Q: The target is a bacterial DUF4252 domain-containing protein.

Target sequence: MKRTLLIFLLLPFLSFCQTENKSFTFQGLNWGDTETKVKSTIEDLETASNGLTKTTVINNLNAELLLQVNNDALERISYTFTEQHGNENVYIEDLKKVKDLLTKRYGTPAVDELKWNNDLLKNDESRYGMAVSSGHLEYIATWSLPDTYIILNLASDQSKITHTLVYKSIKN

Starting binder: QEEEERRRKMEKYRKPARQLFYVFRRSERRYNKNGGKPSDEDDREFNRTYKQYYEAEEEFRASQ

Modelled complex:
């Protein structure tokens, strides 16, 4: 029936948001949302000194979600992945899984690089996880949206592997 | 000639993407040091750099 086309027209209000698809959304949130809106939208958030936080799972990976509201406006969202692996190469596979998810959603990364600070292990891919934990190697992927900068990073901090995903709002 | 020009334009825009990441990283260090509050100066610098990068990327895509 032609009324099915009317339902299709109602779907464009969502597609209209996607046609204006320069506006980033995260689990029903938008940049600039108030702390009250964030707390009412995401269940089980806890208040910490650096924002609103929650233990969660994303893409079958354990993570800490952090939402940062400054001047009562949501401006930064991040995941710190909390997986612990005896084989350090598995952290690289975790990063690749997240990169694949983000690539499907946002397209080819603007930056997708292995950054070598020391190339001792560069010719031995079987030890790239060790290269990351020792600070020799870093994985960097970025996406640039009109209102959002997205950064996926695998690196080390004091010999501890850190795997993070950051969404940063772009103001102006 | 046209292929060479396209290659040069592509390289021209990929280098700024790397530079943008390093500007972000510097700002992120200061952000975390300040207890998760951005300094107004760092925020303005990042947003200005991002706008320049985004405009350059749009120009590159339009030239494809």
């Amino acid at each position: 029936m032609k009324r099915t086309l009317l339902i299709f027209l109602l779907l464009p209000f969502l597609s209209f948001c996607q046609t204006e698809n320069k506006s980033f959304t995260f689990q029903g949130l938008n940049w600039g949302d108030t702390e009250t809106k964030v707390k009412s939208t995401i269940e089980d958030l806890e208040t910490a000194s650096n924002g609103l936080t929650k233990t969660t799972v994303i893409n079958n990976l354990n993570a800490e979600l952090l939402l940062q509201v400054n001047n009562d406006a949501l401006e930064r969202i991040s995941y710190t992945f909390t997986e612990q692996h005896g084989n350090e190469n598995v952290y690289i596979e975790d990063l690749k899984k997240v990169k694949d998810l983000l690539t499907k959603r946002y397209g080819t990364p603007a930056v997708d690089e292995l950054k070598w600070n020391n190339d001792l292990l560069k010719n031995d891919e079987s030890r790239y996880g060790m290269a990351v934990s020792s600070g020799h190697l870093e994985y960097i992927a970025t996406w640039s949206l009109p209102d959002t900068y997205i950064i996926l990073n695998l690196a080390s901090d004091q010999s501890k592997i850190t795997h993070t995903l950051v969404y940063k709002s772009i103001k102006n | 000639q046209e292929e060479e020009e396209r290659r040069r334009k592509m390289e021209k825009y990929r280098k700024p993407a790397r530079q943008l990441f390093y500007v972000f990283r510097r700002s992120e260090r200061r952000y975390n040091k300040n207890g998760g509050k951005p300094s107004d100066e760092d925020d303005r610098e990042f947003n200005r750099t991002y706008k320049q990068y985004y405009e350059a990327e749009e120009e590159f895509r339009a030239s494809q």

A: All structures and binding effects discussed here are computed predictions, not measurements.

Q: What does the binder mutation F21L do?

A: F21, in helix 1, lies against target I140 and I151, and its backbone hydrogen-bonds to Y149. Predicted binding is essentially unchanged, so the starting design remains the reference. Leucine reaches both isoleucines, apparently an adequate hydrophobic substitute here.

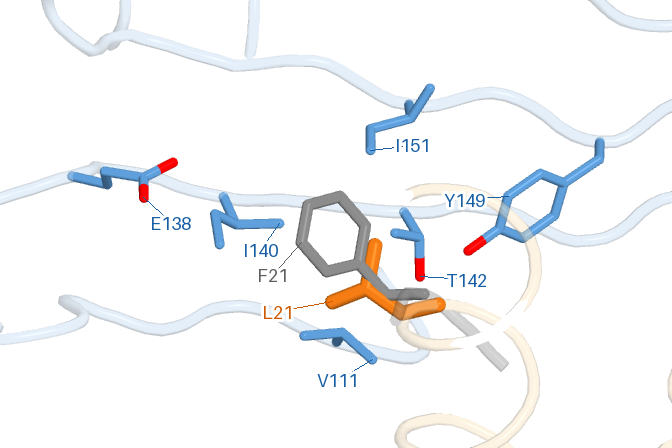
F21L near target I140 and I151, with the old side chain gray, the new one orange and target residues blue. Dashes in these pictures mark polar contacts in a single prediction; only those that persist from model to model count as bonds in the text.

Q: What about F21K, F24M and Y50T together?

A: Besides F21's contacts, F24 touches target Y149, I151, V166 and K168, while Y50, in helix 2, meets target S144, Y149 and I170. Predicted binding is greatly reduced. No reliable pose emerges; losing three aromatic rings plausibly strips the interface's hydrophobic center.

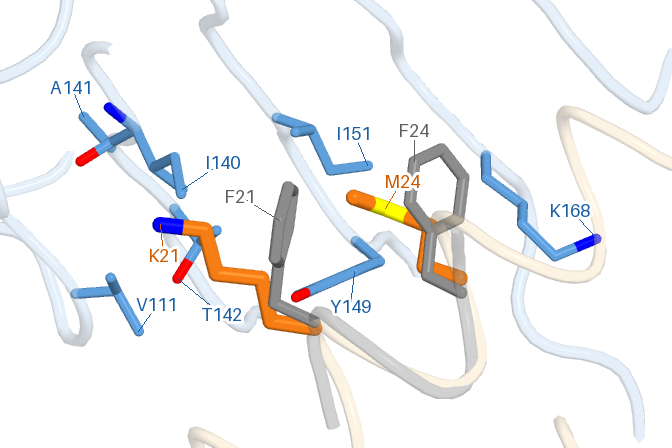
F24M and F21K overlaid on the reference pose, near target I140, Y149 and I151.

Q: And L20A, E28I and Y53L?

A: L20 touches target Y149, E28 forms a salt bridge with target R76, and Y53 meets target S144. The combination is predicted to be strongly deleterious. The binder cannot be placed with confidence, and no single mutation can be blamed.

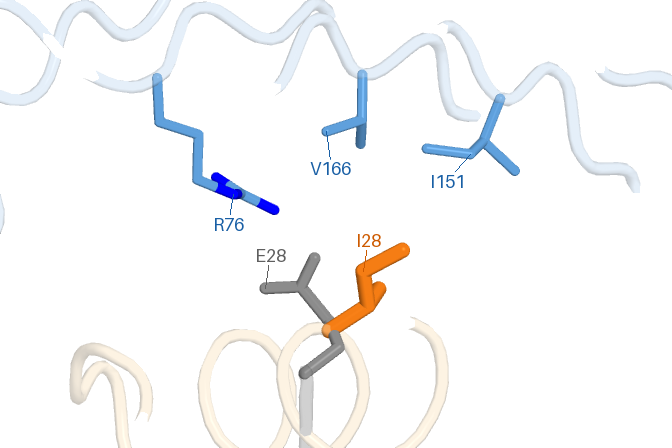
E28I overlaid on the reference pose, near target R76.

Q: How do A17K, F24M and Y54F fare?

A: A17 rests on target A110, F24 on the patch around target Y149, and Y54 on target L145 and P146. Predicted binding is again sharply reduced. Lysine may crowd a spot suited to alanine, but the pose is too uncertain to tell.

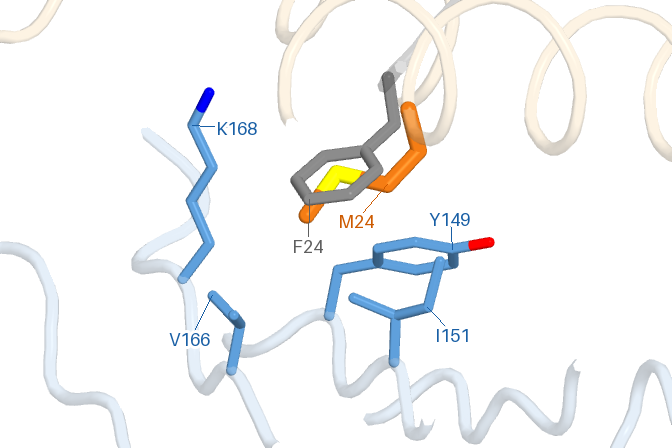
F24M with target Y149, I151, V166 and K168.

Q: What happens with E28D?

A: This shortens the acid paired with target R76. Predicted binding is improved, and the candidate becomes the reference. The salt bridge persists, while hydrogen bonds appear from binder Y31 and G36 to target N70, and from binder R14 to target A110. The shorter side chain may let neighboring residues settle closer.

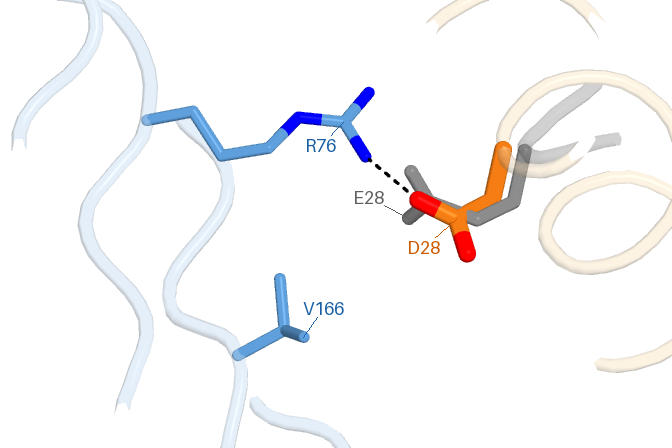
E28D beside target R76 and V166.

Q: What about R14W, R18Y and Y54A?

A: R14 hydrogen-bonds to the target backbone at P109 and A110, R18 pairs with target E113, and Y54 covers target S144 to P146. The candidate is predicted to be deleterious. Both new rings touch E113 but cannot form a salt bridge, and alanine makes no lasting contact; either loss could matter.

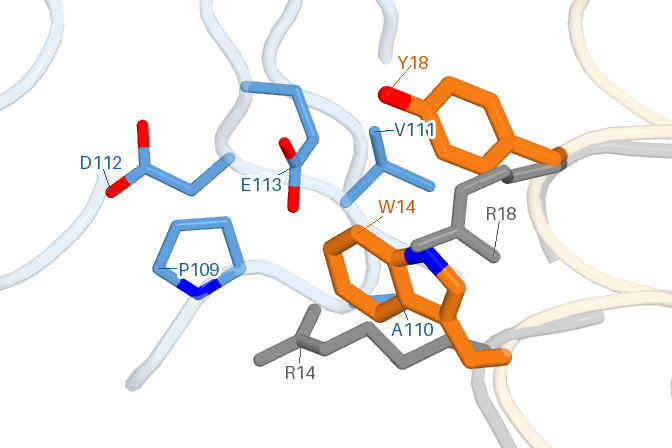
R14W and R18Y along target P109 to E113.

Q: And F21E?

A: F21 currently sits against target I140, T142 and I151. Predicted binding is reduced. Glutamate still touches I140 but lies near target E113, so it probably trades hydrophobic packing for charge repulsion.

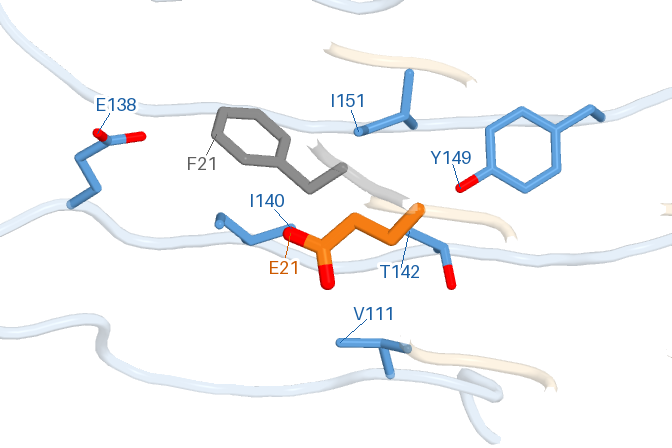
F21E near target I140, T142 and I151.

Q: How about L20E with F21I?

A: L20 leans on target Y149, beside F21's hydrophobic site. A large reduction in binding is predicted. Glutamate keeps the Y149 contact, while isoleucine meets target V111 and T142, leaving I140 and I151. The added charge, the branched shape or both may be responsible.

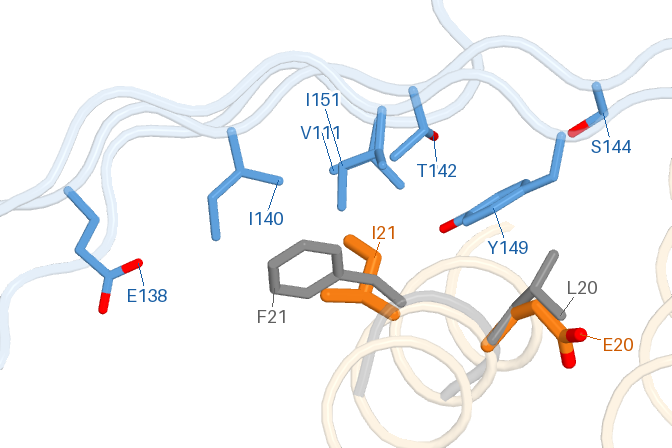
F21I and L20E near target V111, T142 and Y149.

Q: What does R18S do alone?

A: R18 lies along target E113 and pairs with its charge. The mutation is predicted to be deleterious. Serine hardly reaches E113, and binder R14 loses its bond to target A110, suggesting that the long, positive arginine steadies this region.

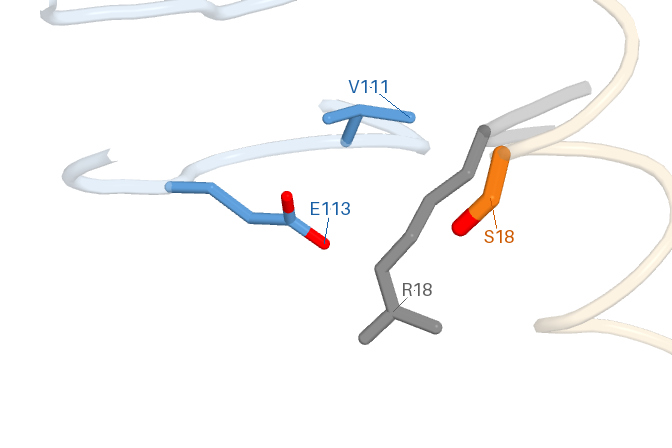
R18S beside target V111 and E113.

Q: And N32I with Y54W?

A: N32 only grazes target Q68; Y54 covers target S144, L145 and P146 and hydrogen-bonds to the L145 backbone. The pair is predicted to be beneficial and joins the reference. Tryptophan covers the same residues without that bond, while isoleucine just brushes target R76. The broader ring may help, though neither mutation is tested alone.

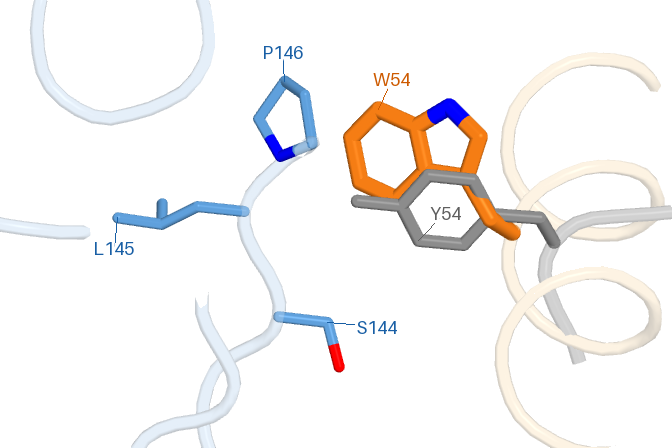
Y54W against target S144, L145 and P146.

Q: What comes of F24W?

A: F24 contacts target Y149, I151 and K168. The predicted effect is about neutral, and the reference stays. Tryptophan also reaches target V166, so there seems to be room for it, without a clear gain.

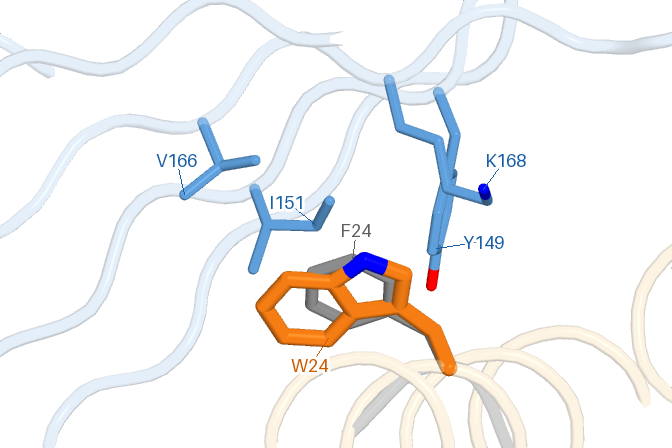
F24W among target Y149, I151, V166 and K168.

Q: What about I32F and K37E?

A: I32 skims target R76, and K37, in the binder's loop, skims target N70. Predicted binding is greatly reduced. Phenylalanine settles against target L66, Q68 and R76, glutamate finds no stable partner, and binder Y31 loses target E75 and R76. The new ring may displace Y31, though the charge reversal could also contribute.

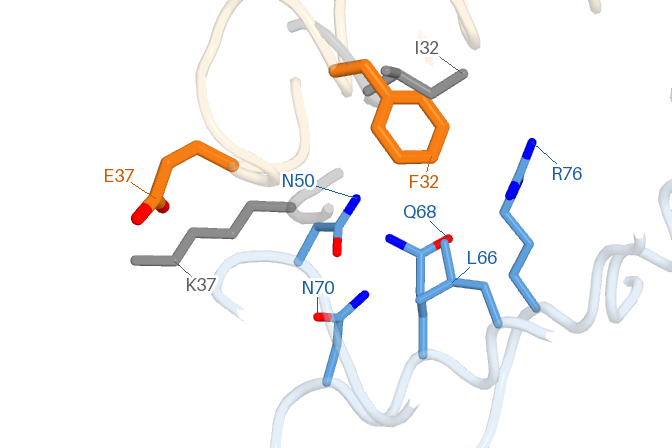
I32F and K37E near target L66, Q68, N70 and R76.

Q: And N47W?

A: N47 touches target K171 and hydrogen-bonds to its backbone. This mutation is predicted to be highly deleterious. Tryptophan lies against target I170 and K171, but that bond disappears, as does binder D43's salt bridge to K171. Bulk seems a poor replacement for these polar links.

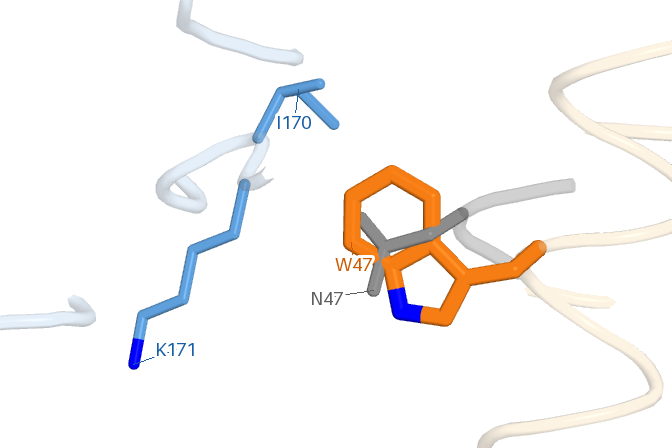
N47W beside target I170 and K171.

Q: How do F24I and G36Q fare?

A: F24 sits on target Y149, I151 and K168, and G36's backbone bonds to target N70. Predicted binding is much reduced. The binder shifts, isoleucine misses K168, and glutamine has no steady contact. Losing the ring or glycine's loop flexibility could explain it.

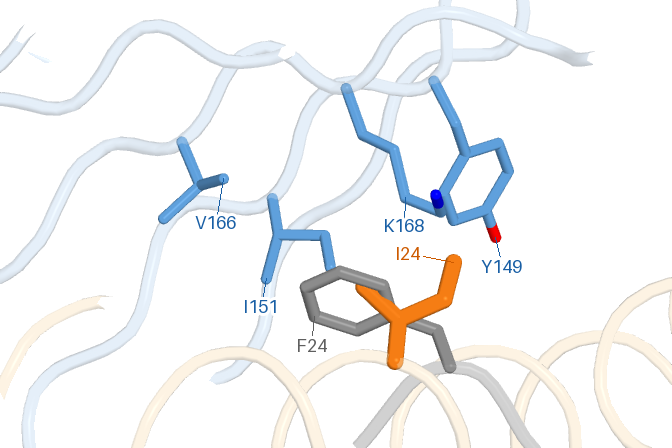
F24I with target Y149, I151 and K168.

Q: What about F24W, F46V and Y50F?

A: F24 and F46 both touch target Y149 and K168. F46 and Y50 share target I170, and Y50 hydrogen-bonds to the target backbone at L145 and T148. Predicted binding is improved, making this the reference. Tryptophan adds target V166, valine scarcely touches I170, and phenylalanine keeps tyrosine's packing without those bonds. Since F24W alone looks neutral, the gain seems to need at least one companion mutation; perhaps valine makes room for tryptophan.

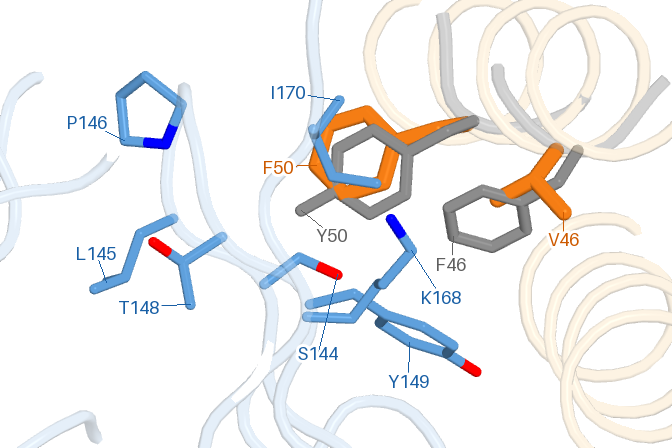
Y50F and F46V near target S144, Y149 and I170.

Q: And F21L, K51R and W54Y?

A: F21 contacts target I140 and I151, K51 grazes target N172, and W54 spans target S144 to P146. Together the mutations are predicted to be deleterious. Leucine loses I151, tyrosine keeps only P146, and arginine remains peripheral. Thinner packing at two sites is a likely cause.

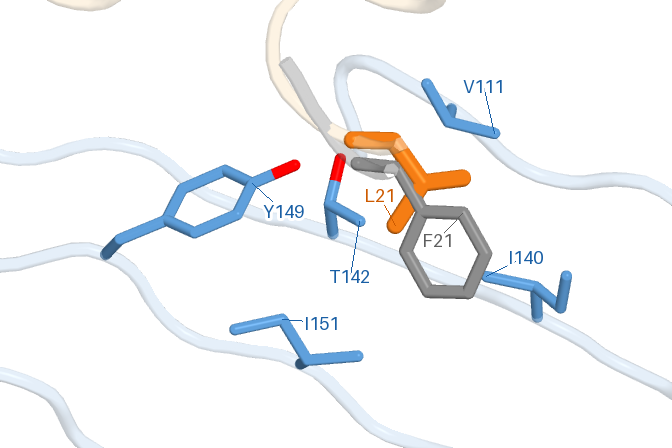
F21L near target I140, Y149 and I151.

Q: What does K51R do by itself?

A: K51 has only that glancing contact with target N172. Predicted binding is about unchanged, and the reference stands. Arginine merely brushes target K171 and N172, which points to F21L, W54Y or both in the previous candidate's decline.

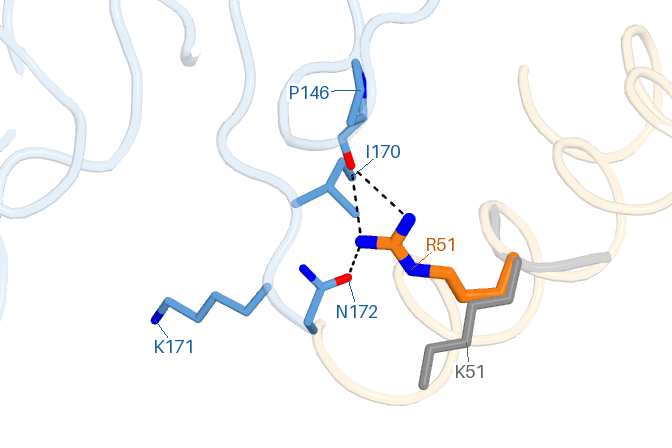
K51R near target K171 and N172.

Q: Which design is best overall?

A: The one carrying F24W, E28D, N32I, F46V, Y50F and Y54W. Its predicted binding is greatly improved over the start, with a confidently modelled interface.

Final binder: QEEEERRRKMEKYRKPARQLFYVWRRSDRRYIKNGGKPSDEDDREVNRTFKQYWEAEEEFRASQ

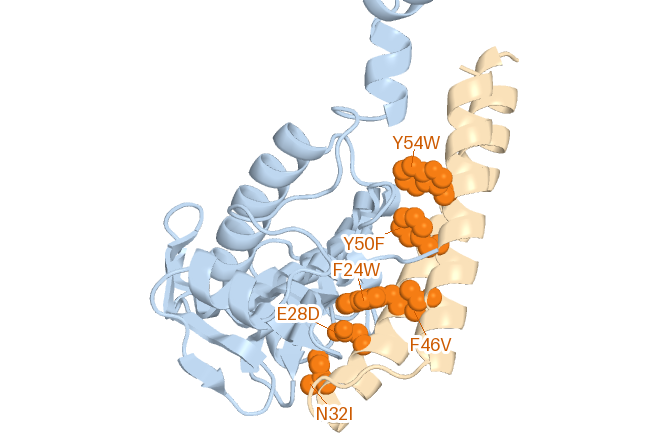
The final complex, with the target pale blue, the binder pale orange and side chains that differ from the start as orange spheres.

Q: What does this target want from a binder?

A: The predictions favor a hydrophobic center, with binder L20, F21 and an aromatic residue at 24 covering the target strands around I140, Y149 and I151. Binder F50 and W54 extend that cover to target I170 and S144 to P146. Around it they favor polar links from binder to target: R18 to E113, a short acid at 28 to R76, Y31 and G36 to N70, and N47 to the K171 backbone.

They disfavor an acid at binder position 21, serine at 18 and tryptophan at 47. Nonaromatic residues at 24 and phenylalanine at 32 also look risky, though these appear only alongside other mutations. Position 51 accepts lysine or arginine about equally.